# Mutating a minibinder along an acidic face of a Chloroflexota lactamase

The surface this binder covered on its target, a lactamase from Chloroflexota, was built from neighboring strands, their loops and a short stretch of helix. Glutamates and aspartates dotted the site, with aromatic and aliphatic side chains between them. Every structure and binding effect described here was computed, and none was measured.

Target sequence: MQITWYGHSCFRLRSRKGIVITDPYGEGIGYDLPRLRADIVTISHDQPDHANVKAIKGKPKIINGPGEYEIKGIFVIGIPTFRDFRKGEPGEHNIVYVFDVDGVTVCHLGDLRRVPTQAQVEELSDVDVLLIPVGADTTIGAAKASEVISLLEPKIVIPMHYRTKALKGLKLEPVDPFLKEMGTKDLDAEDTLKLTKGGLPSETQVVIMNYVG

Starting 70-residue minibinder: MLTTEQVLAKVKKYAGTFGALLSDDGKLYYLYEGGNAYIYSAVEKKLYRYPVKSNKEARAYYKKVRKALD

In silico complex, binder last:
Amino acid sequence: MQITWYGHSCFRLRSRKGIVITDPYGEGIGYDLPRLRADIVTISHDQPDHANVKAIKGKPKIINGPGEYEIKGIFVIGIPTFRDFRKGEPGEHNIVYVFDVDGVTVCHLGDLRRVPTQAQVEELSDVDVLLIPVGADTTIGAAKASEVISLLEPKIVIPMHYRTKALKGLKLEPVDPFLKEMGTKDLDAEDTLKLTKGGLPSETQVVIMNYVG
Amino acid sequence: MLTTEQVLAKVKKYAGTFGALLSDDGKLYYLYEGGNAYIYSAVEKKLYRYPVKSNKEARAYYKKVRKALD
Repeated sequence: MQITWYGHSCFRLRSRKGIVITDPYGEGIGYDLPRLRADIVTISHDQPDHANVKAIKGKPKIINGPGEYEIKGIFVIGIPTFRDFRKGEPGEHNIVYVFDVDGVTVCHLGDLRRVPTQAQVEELSDVDVLLIPVGADTTIGAAKASEVISLLEPKIVIPMHYRTKALKGLKLEPVDPFLKEMGTKDLDAEDTLKLTKGGLPSETQVVIMNYVG
Repeated sequence: MLTTEQVLAKVKKYAGTFGALLSDDGKLYYLYEGGNAYIYSAVEKKLYRYPVKSNKEARAYYKKVRKALD
């Protein structure tokens, strides 16, 4: 399988048979989203920076809620977080997506705001690749992200939803506090990550992606 | 124990929710109910049933059946 980052929380997960696009963003956040084709589009929550389905070609299946799907041999599980957690506040729903793509399990945490509950950790066990927000503000920041990583013990961690030179109009932290928290230095950024189930590292590895576009 | 007809009816009604899935190619029907993984192969016209403790365990059996079909 292959992973490409288009900035913010937008990834392309490519299998031998199908393509997933996660959280496609709209105009004005600073990134230039290319014209992408997908078989599946996932939406973690209904906000302009995560839900621009119109930008995606190929008549994809739109998944914007909890449930289980198989499309073109790709499994997708949507897991709700923070739904009805606090009475008296308007419910903001965040959906965590777990994908099986050519035998590699990928988890996209969306705009996770809290460390997962024990039940959620059990559902999220055996994650190979974790796409995790680290930019703070409306999501978890570096310290809570490190805590989530130690609970889930993924093989590969890819930070997302953080300040880059391209980002405009959002007050996010850069990736550097997260790298410090994880004790990682001098990482070369990857343009495309090519993975097989058998080629996964034995210990948790942080991977920094270059965004495309 | 559910019959094939009962499994198909429940999957058609609940597909896309937790514990119920119909593959987009129409070849496999998946239901987690009553401590069982039910998996119907439309290609083989065969219902598989596995005792399981969770939906996650049931999904592992589904993936095994899917792999054998491919």

The binder laid its first strand and flanking loops against the target's E68–K72 stretch, while its second helix reached target F75, I77, D100 and E122–D126. Each round mutated the template, meaning the best design so far. Mutations always refer to the binder.

## Round 1: L21E

Binder L21, in the first strand, rested against target E68, Y69 and E70. With glutamate there, predicted binding was far weaker, and the starting design remained the template.

The variant had no reliably modelled binding pose. A likely cause was repulsion, since the mutation put a negative charge beside two target glutamates.

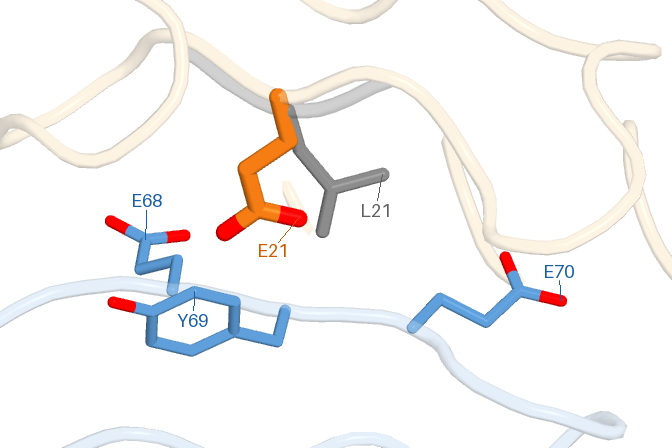
L21E laid onto the earlier design's pose near target E68, Y69 and E70, with the old side chain gray, the new one orange and target residues blue. Throughout, dashed lines are the polar contacts of just the one model drawn; only those that persist from model to model count as bonds in the text.

## Round 2: D24Y

The binder's loop residue D24 shared a backbone hydrogen bond with target E70, touched I71 and hydrogen-bonded to the backbone of K72. The tyrosine variant underperformed in silico and was dropped.

The ring lay along target E70 through G73, but both hydrogen bonds disappeared, as did the salt bridge from binder K56 to target D126. Broader contact apparently could not replace those polar links.

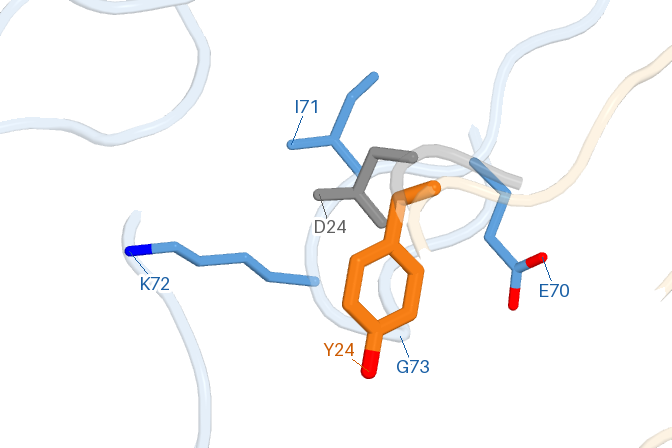
D24Y beside target E70, I71, K72 and G73.

## Round 3: F18K and L21N

Binder F18, in a loop, leaned on target P66, E68 and P80, while L21 covered E68 through E70. This pair came out far behind in the prediction, leaving the template unchanged.

The lysine only grazed target E68, and the asparagine retained contact with Y69 alone. Losing two hydrophobic side chains probably stripped away useful packing, though their shares of the loss could not be separated.

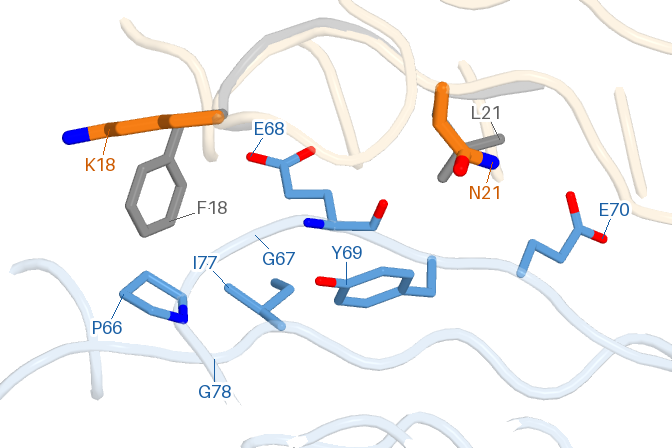
L21N and F18K with target P66 through E70, I77 and G78.

## Round 4: G16N

Binder G16, another loop residue, made a backbone-to-backbone hydrogen bond with target E68. Asparagine here outperformed the template in silico, and G16N was carried forward.

The new residue settled against target Y69, and the original hydrogen bond was no longer seen. Having a side chain to meet that tyrosine may have been worth more than the bond it displaced.

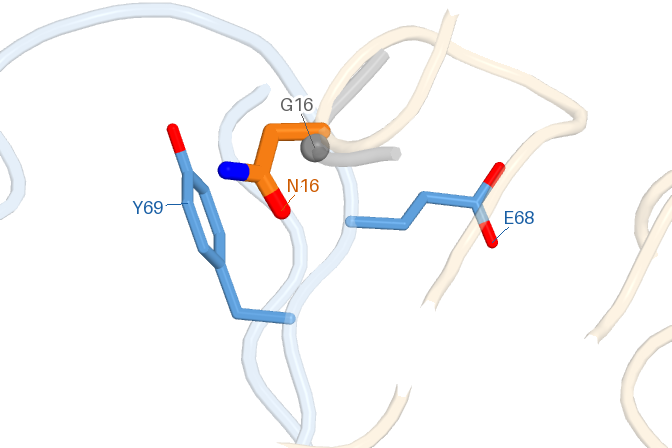
G16N near target E68 and Y69.

## Round 5: F18L and Y30N

In the new template, binder F18 touched target P66, E68 and G78 through P80. Y30, in the binder's second strand, just brushed target E68. Predicted binding was stronger with both mutations, so both joined the template.

L18 sat against target G67, and N30 made no consistent contact with the target. The reduced contact did not explain the gain. Smaller side chains may have eased the fit, but neither mutation could be credited alone.

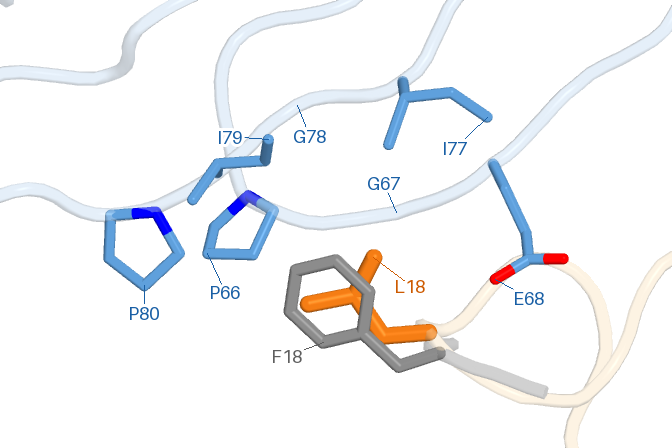
F18L among target P66 through E68 and I77 through P80.

## Round 6: G19Y

Binder G19 used its loop backbone to hydrogen-bond with target E68. The tyrosine variant fell far behind in the prediction and was discarded.

Y19 lost that bond and scarcely reached E68, while binder N16 and T17 formed bonds to the E68 backbone instead. This suggested a rearranged loop, perhaps because the original shape needed glycine's small size or backbone freedom.

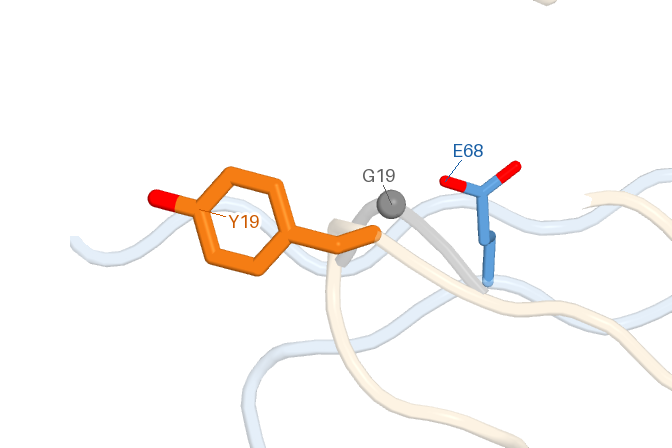
G19Y beside target E68.

## Round 7: L18K

Binder L18 lay against target G67. Swapping in lysine made predicted binding much weaker, and the template kept its leucine.

K18 formed a salt bridge with target E123, but binder R59 lost its own bridge to that residue, and binder D24 lost its bond to the target's K72 backbone. Lysine also featured in round 3, so this position probably suited nonpolar packing better than a charge, despite the nearby acids.

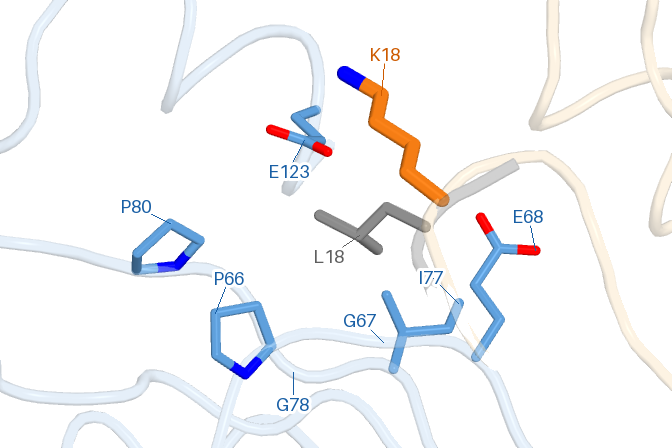
L18K with target P66 through E68, I77, G78, P80 and E123.

## Round 8: D24M and N55K

Binder D24 held its contacts with target E70, I71 and K72, and N55, in the second helix, hydrogen-bonded to target E68. The double mutant underperformed the template in silico and was set aside.

M24 preserved the E70 backbone bond and I71 contact but not the bond to K72. K55 merely skimmed target E68 and E123, forming no salt bridge. Each site gave up a hydrogen bond, and either loss could have mattered.

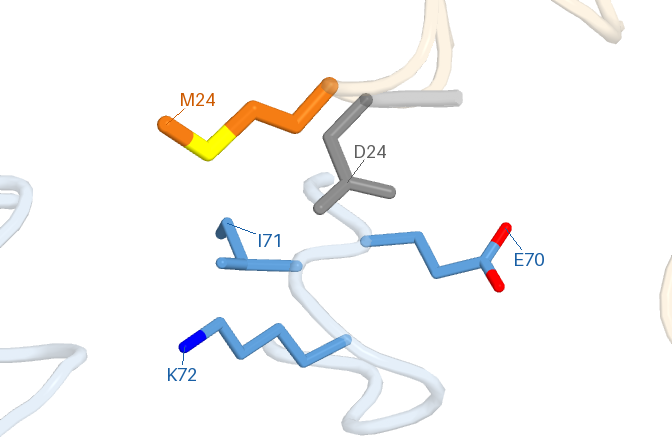
D24M next to target E70, I71 and K72.

## Round 9: L18F and A20W

Binder L18 touched target G67, while A20, in the first strand, had only marginal contact with target E68. Together the two aromatic replacements underperformed by a wide margin in silico, so the template stood.

No dependable pose emerged. Because phenylalanine had occupied position 18 in earlier docked designs, crowding by the tryptophan was a reasonable suspect, although A20W was not tested alone.

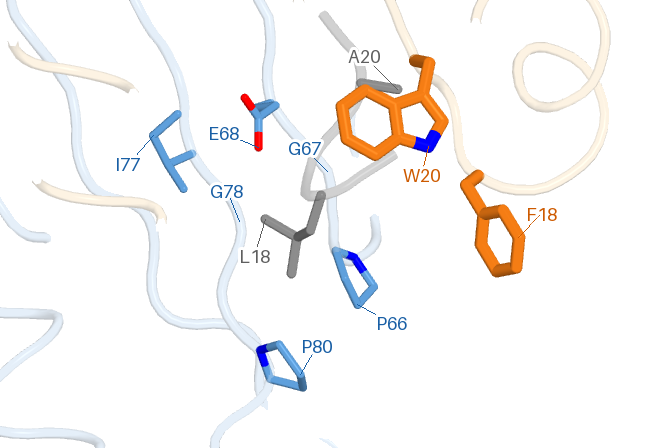
L18F and A20W laid onto the earlier design's pose, with target P66 through E68, I77, G78 and P80.

## Round 10: R66F

Binder R66, on the second helix, formed a salt bridge with target E70. Predicted binding weakened with phenylalanine, and the arginine stayed.

The ring contacted target E70, G73 and F75, but the salt bridge was gone. So were the hydrogen bonds from binder Y62 to target E70 and from binder D24 to target K72. Binder D25 also ended up near E70, pairing like charges. The added packing seemed a poor trade for this polar network.

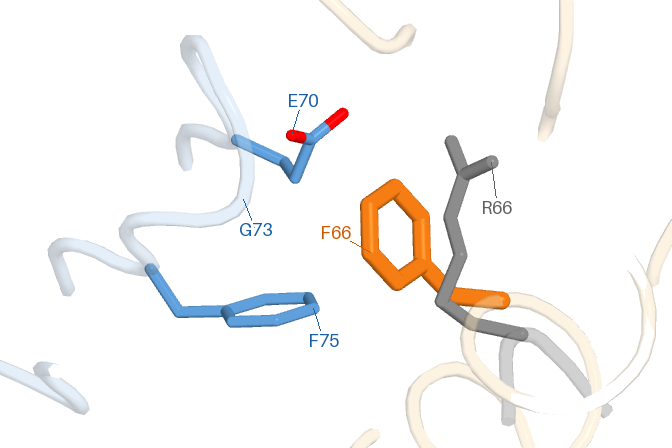
R66F near target E70, G73 and F75.

## Round 11: L18H and Y62H

Binder L18 met target G67. Y62, on the second helix, hydrogen-bonded to target E70 and nestled against both E70 and F75. With two histidines, the design came out far behind in the prediction and was not kept.

H62 retained the hydrogen bond and F75 contact but lost the packing against E70. H18 found no stable partner, and binder G19 lost its bond to target E68. A disturbed loop was a plausible cause, but the smaller ring at 62 may have contributed.

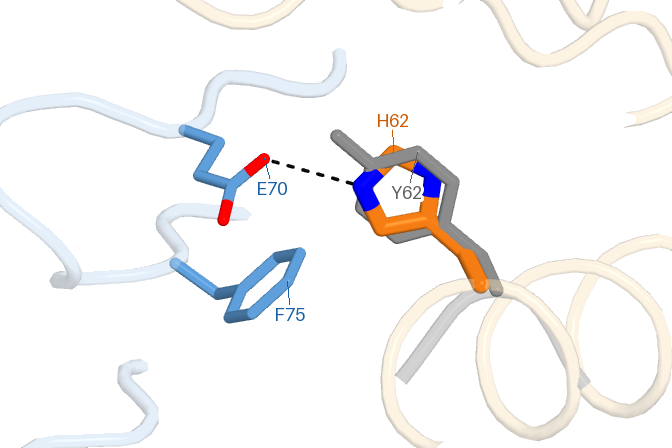
Y62H beside target E70 and F75.

## Round 12: D24G

This mutation removed the side chain of binder D24, the residue contacting target E70, I71 and the K72 backbone. The result was weaker predicted binding, and the template was unchanged.

G24 kept only the backbone bond with E70, and binder S23 also lost contact with that glutamate. The backbone pairing alone appeared insufficient, pointing to a role for the aspartate side chain.

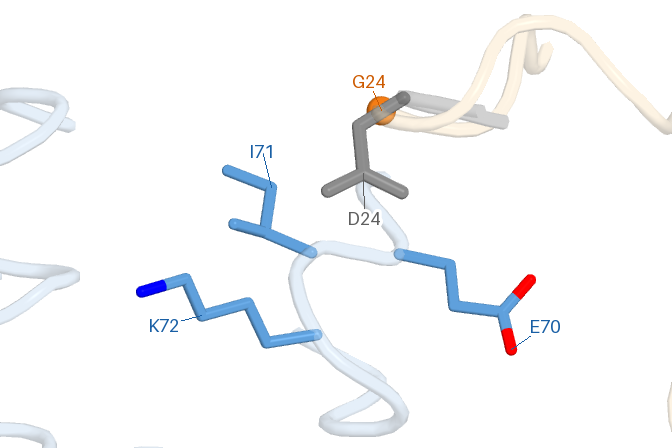
D24G with target E70, I71 and K72.

## Round 13: D24N

Here an amide of nearly the same shape replaced the carboxylate of binder D24, which sat against target I71 and bonded to the E70 and K72 backbones. It came out behind in the prediction, so aspartate remained.

N24 kept the E70 bond and I71 contact but missed K72. Every replacement at this position had lost that bond, suggesting that the charged carboxylate was the better acceptor for the target's backbone NH.

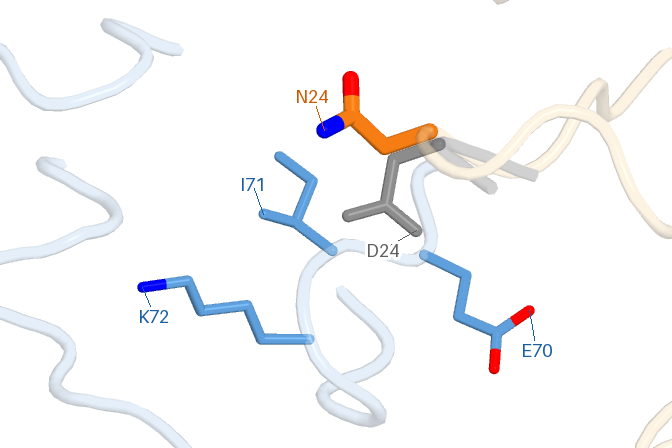
D24N alongside target E70, I71 and K72.

## Round 14: R59Q

Binder R59, on the second helix, made salt bridges with target E68 and E123 and leaned on I77. The glutamine variant ran about level with the template in silico and was not adopted.

Q59 hydrogen-bonded to E68 and touched F75 and I77, while binder L21 also gained contact with target F75. These interactions may have offset the two lost bridges, so a positive charge seemed optional here.

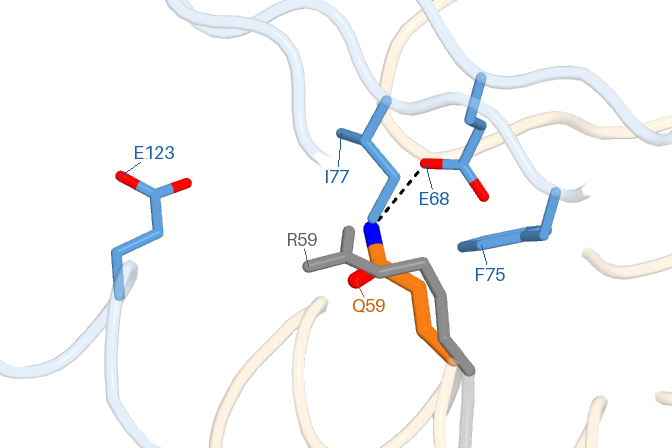
R59Q among target E68, F75, I77 and E123.

## Round 15: N30K

Binder N30, in the second strand, had no persistent contact with the target. Lysine came out ahead in the prediction, and this variant became the template.

K30 formed a salt bridge with target E68, and binder R66 regained close packing against target E70. The long, positive side chain probably helped by turning an idle position into a partner for E68 while leaving existing contacts intact.

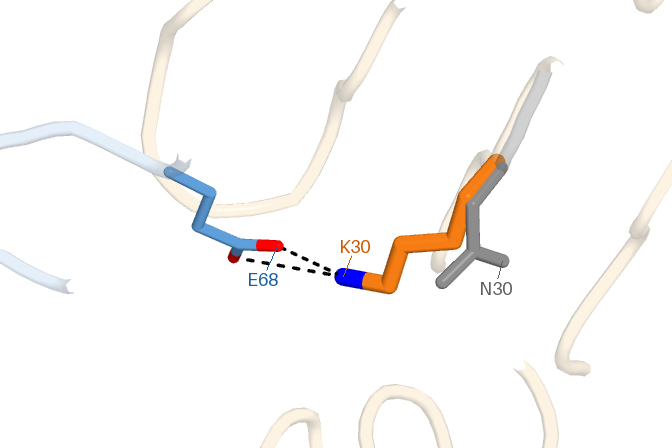
N30K near target E68.

## Round 16: R66K

Binder R66 now lay against target E70 as well as forming a salt bridge with it. Lysine preserved the charge, yet it underperformed in silico, and the template retained arginine.

K66 made both of the same interactions, so the contacts did not account for the difference. Arginine's broad guanidinium group may have engaged the carboxylate with better geometry.

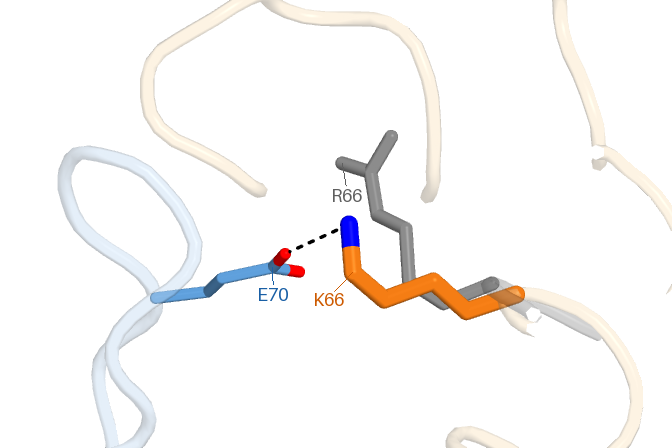
R66K beside target E70.

## Round 17: L18F and N55D

In this template, binder L18 touched target P66, G67 and E68, and N55 hydrogen-bonded to target E68. Predicted binding was weaker for the pair, and neither mutation was retained.

F18 contacted target P66, G67 and P80. D55 lost the hydrogen bond and placed a negative charge close to E68. Repulsion was a likely contributor, though the return to phenylalanine could also have carried a cost.

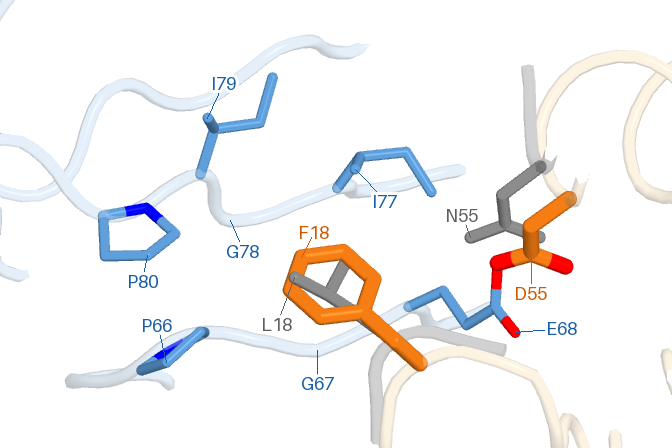
L18F and N55D with target P66 through E68 and I77 through P80.

## Round 18: L21Q

Binder L21 rested on target E68 and Y69. Glutamine left predicted binding essentially unchanged, and the template kept leucine.

Q21 maintained both contacts and added a hydrogen bond to the Y69 backbone, while binder R59 lost its bridge to target E123. Since this neutral amide was tolerated, the problem with glutamate in round 1 was probably charge rather than polarity.

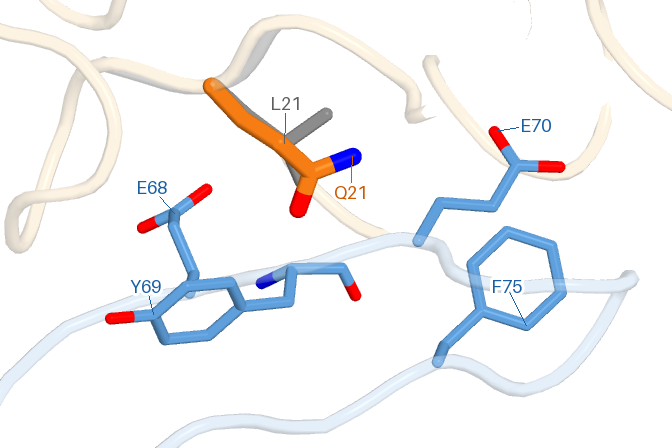
L21Q with target E68, Y69, E70 and F75.

## The best design and what the target wants

The best design came from round 15 and carried G16N, F18L and Y30K relative to the start. It far outperformed the starting design in silico, and its interface was predicted with confidence.

Final sequence: MLTTEQVLAKVKKYANTLGALLSDDGKLYKLYEGGNAYIYSAVEKKLYRYPVKSNKEARAYYKKVRKALD

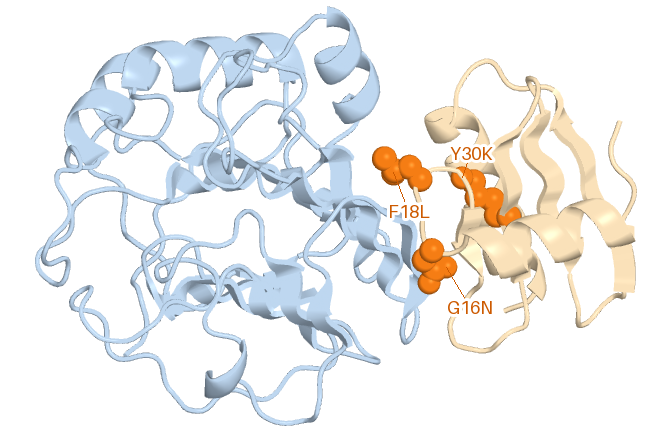
The whole final complex, with the target pale blue, the binder pale orange and side chains that differ from the start shown as orange spheres.

The predictions favored a binder that surrounded target E68 and E70 with complementary partners. At E68, these were the backbone of binder G19, K30, N55 and either arginine or glutamine at 59. At E70, they were binder Y62 and R66, with arginine preferred over lysine. Binder K56 and K63 paired with target D126 and D100 but were never varied.

Along the target strand, the models favored asparagine at binder position 16 against Y69, leucine at 18 near G67, and leucine or glutamine at 21. Position 24 called for aspartate, apparently to bond with the target's K72 backbone.

The predictions argued against an acid at binder position 21, lysine at 18, tyrosine at 19, and trading polar links at 24 or 66 for aromatic contact. Bulk at 20 and an acid at 55 were also suspect, though seen only in double mutants. Positive charge looked useful where it reached a target acid without displacing an existing interaction.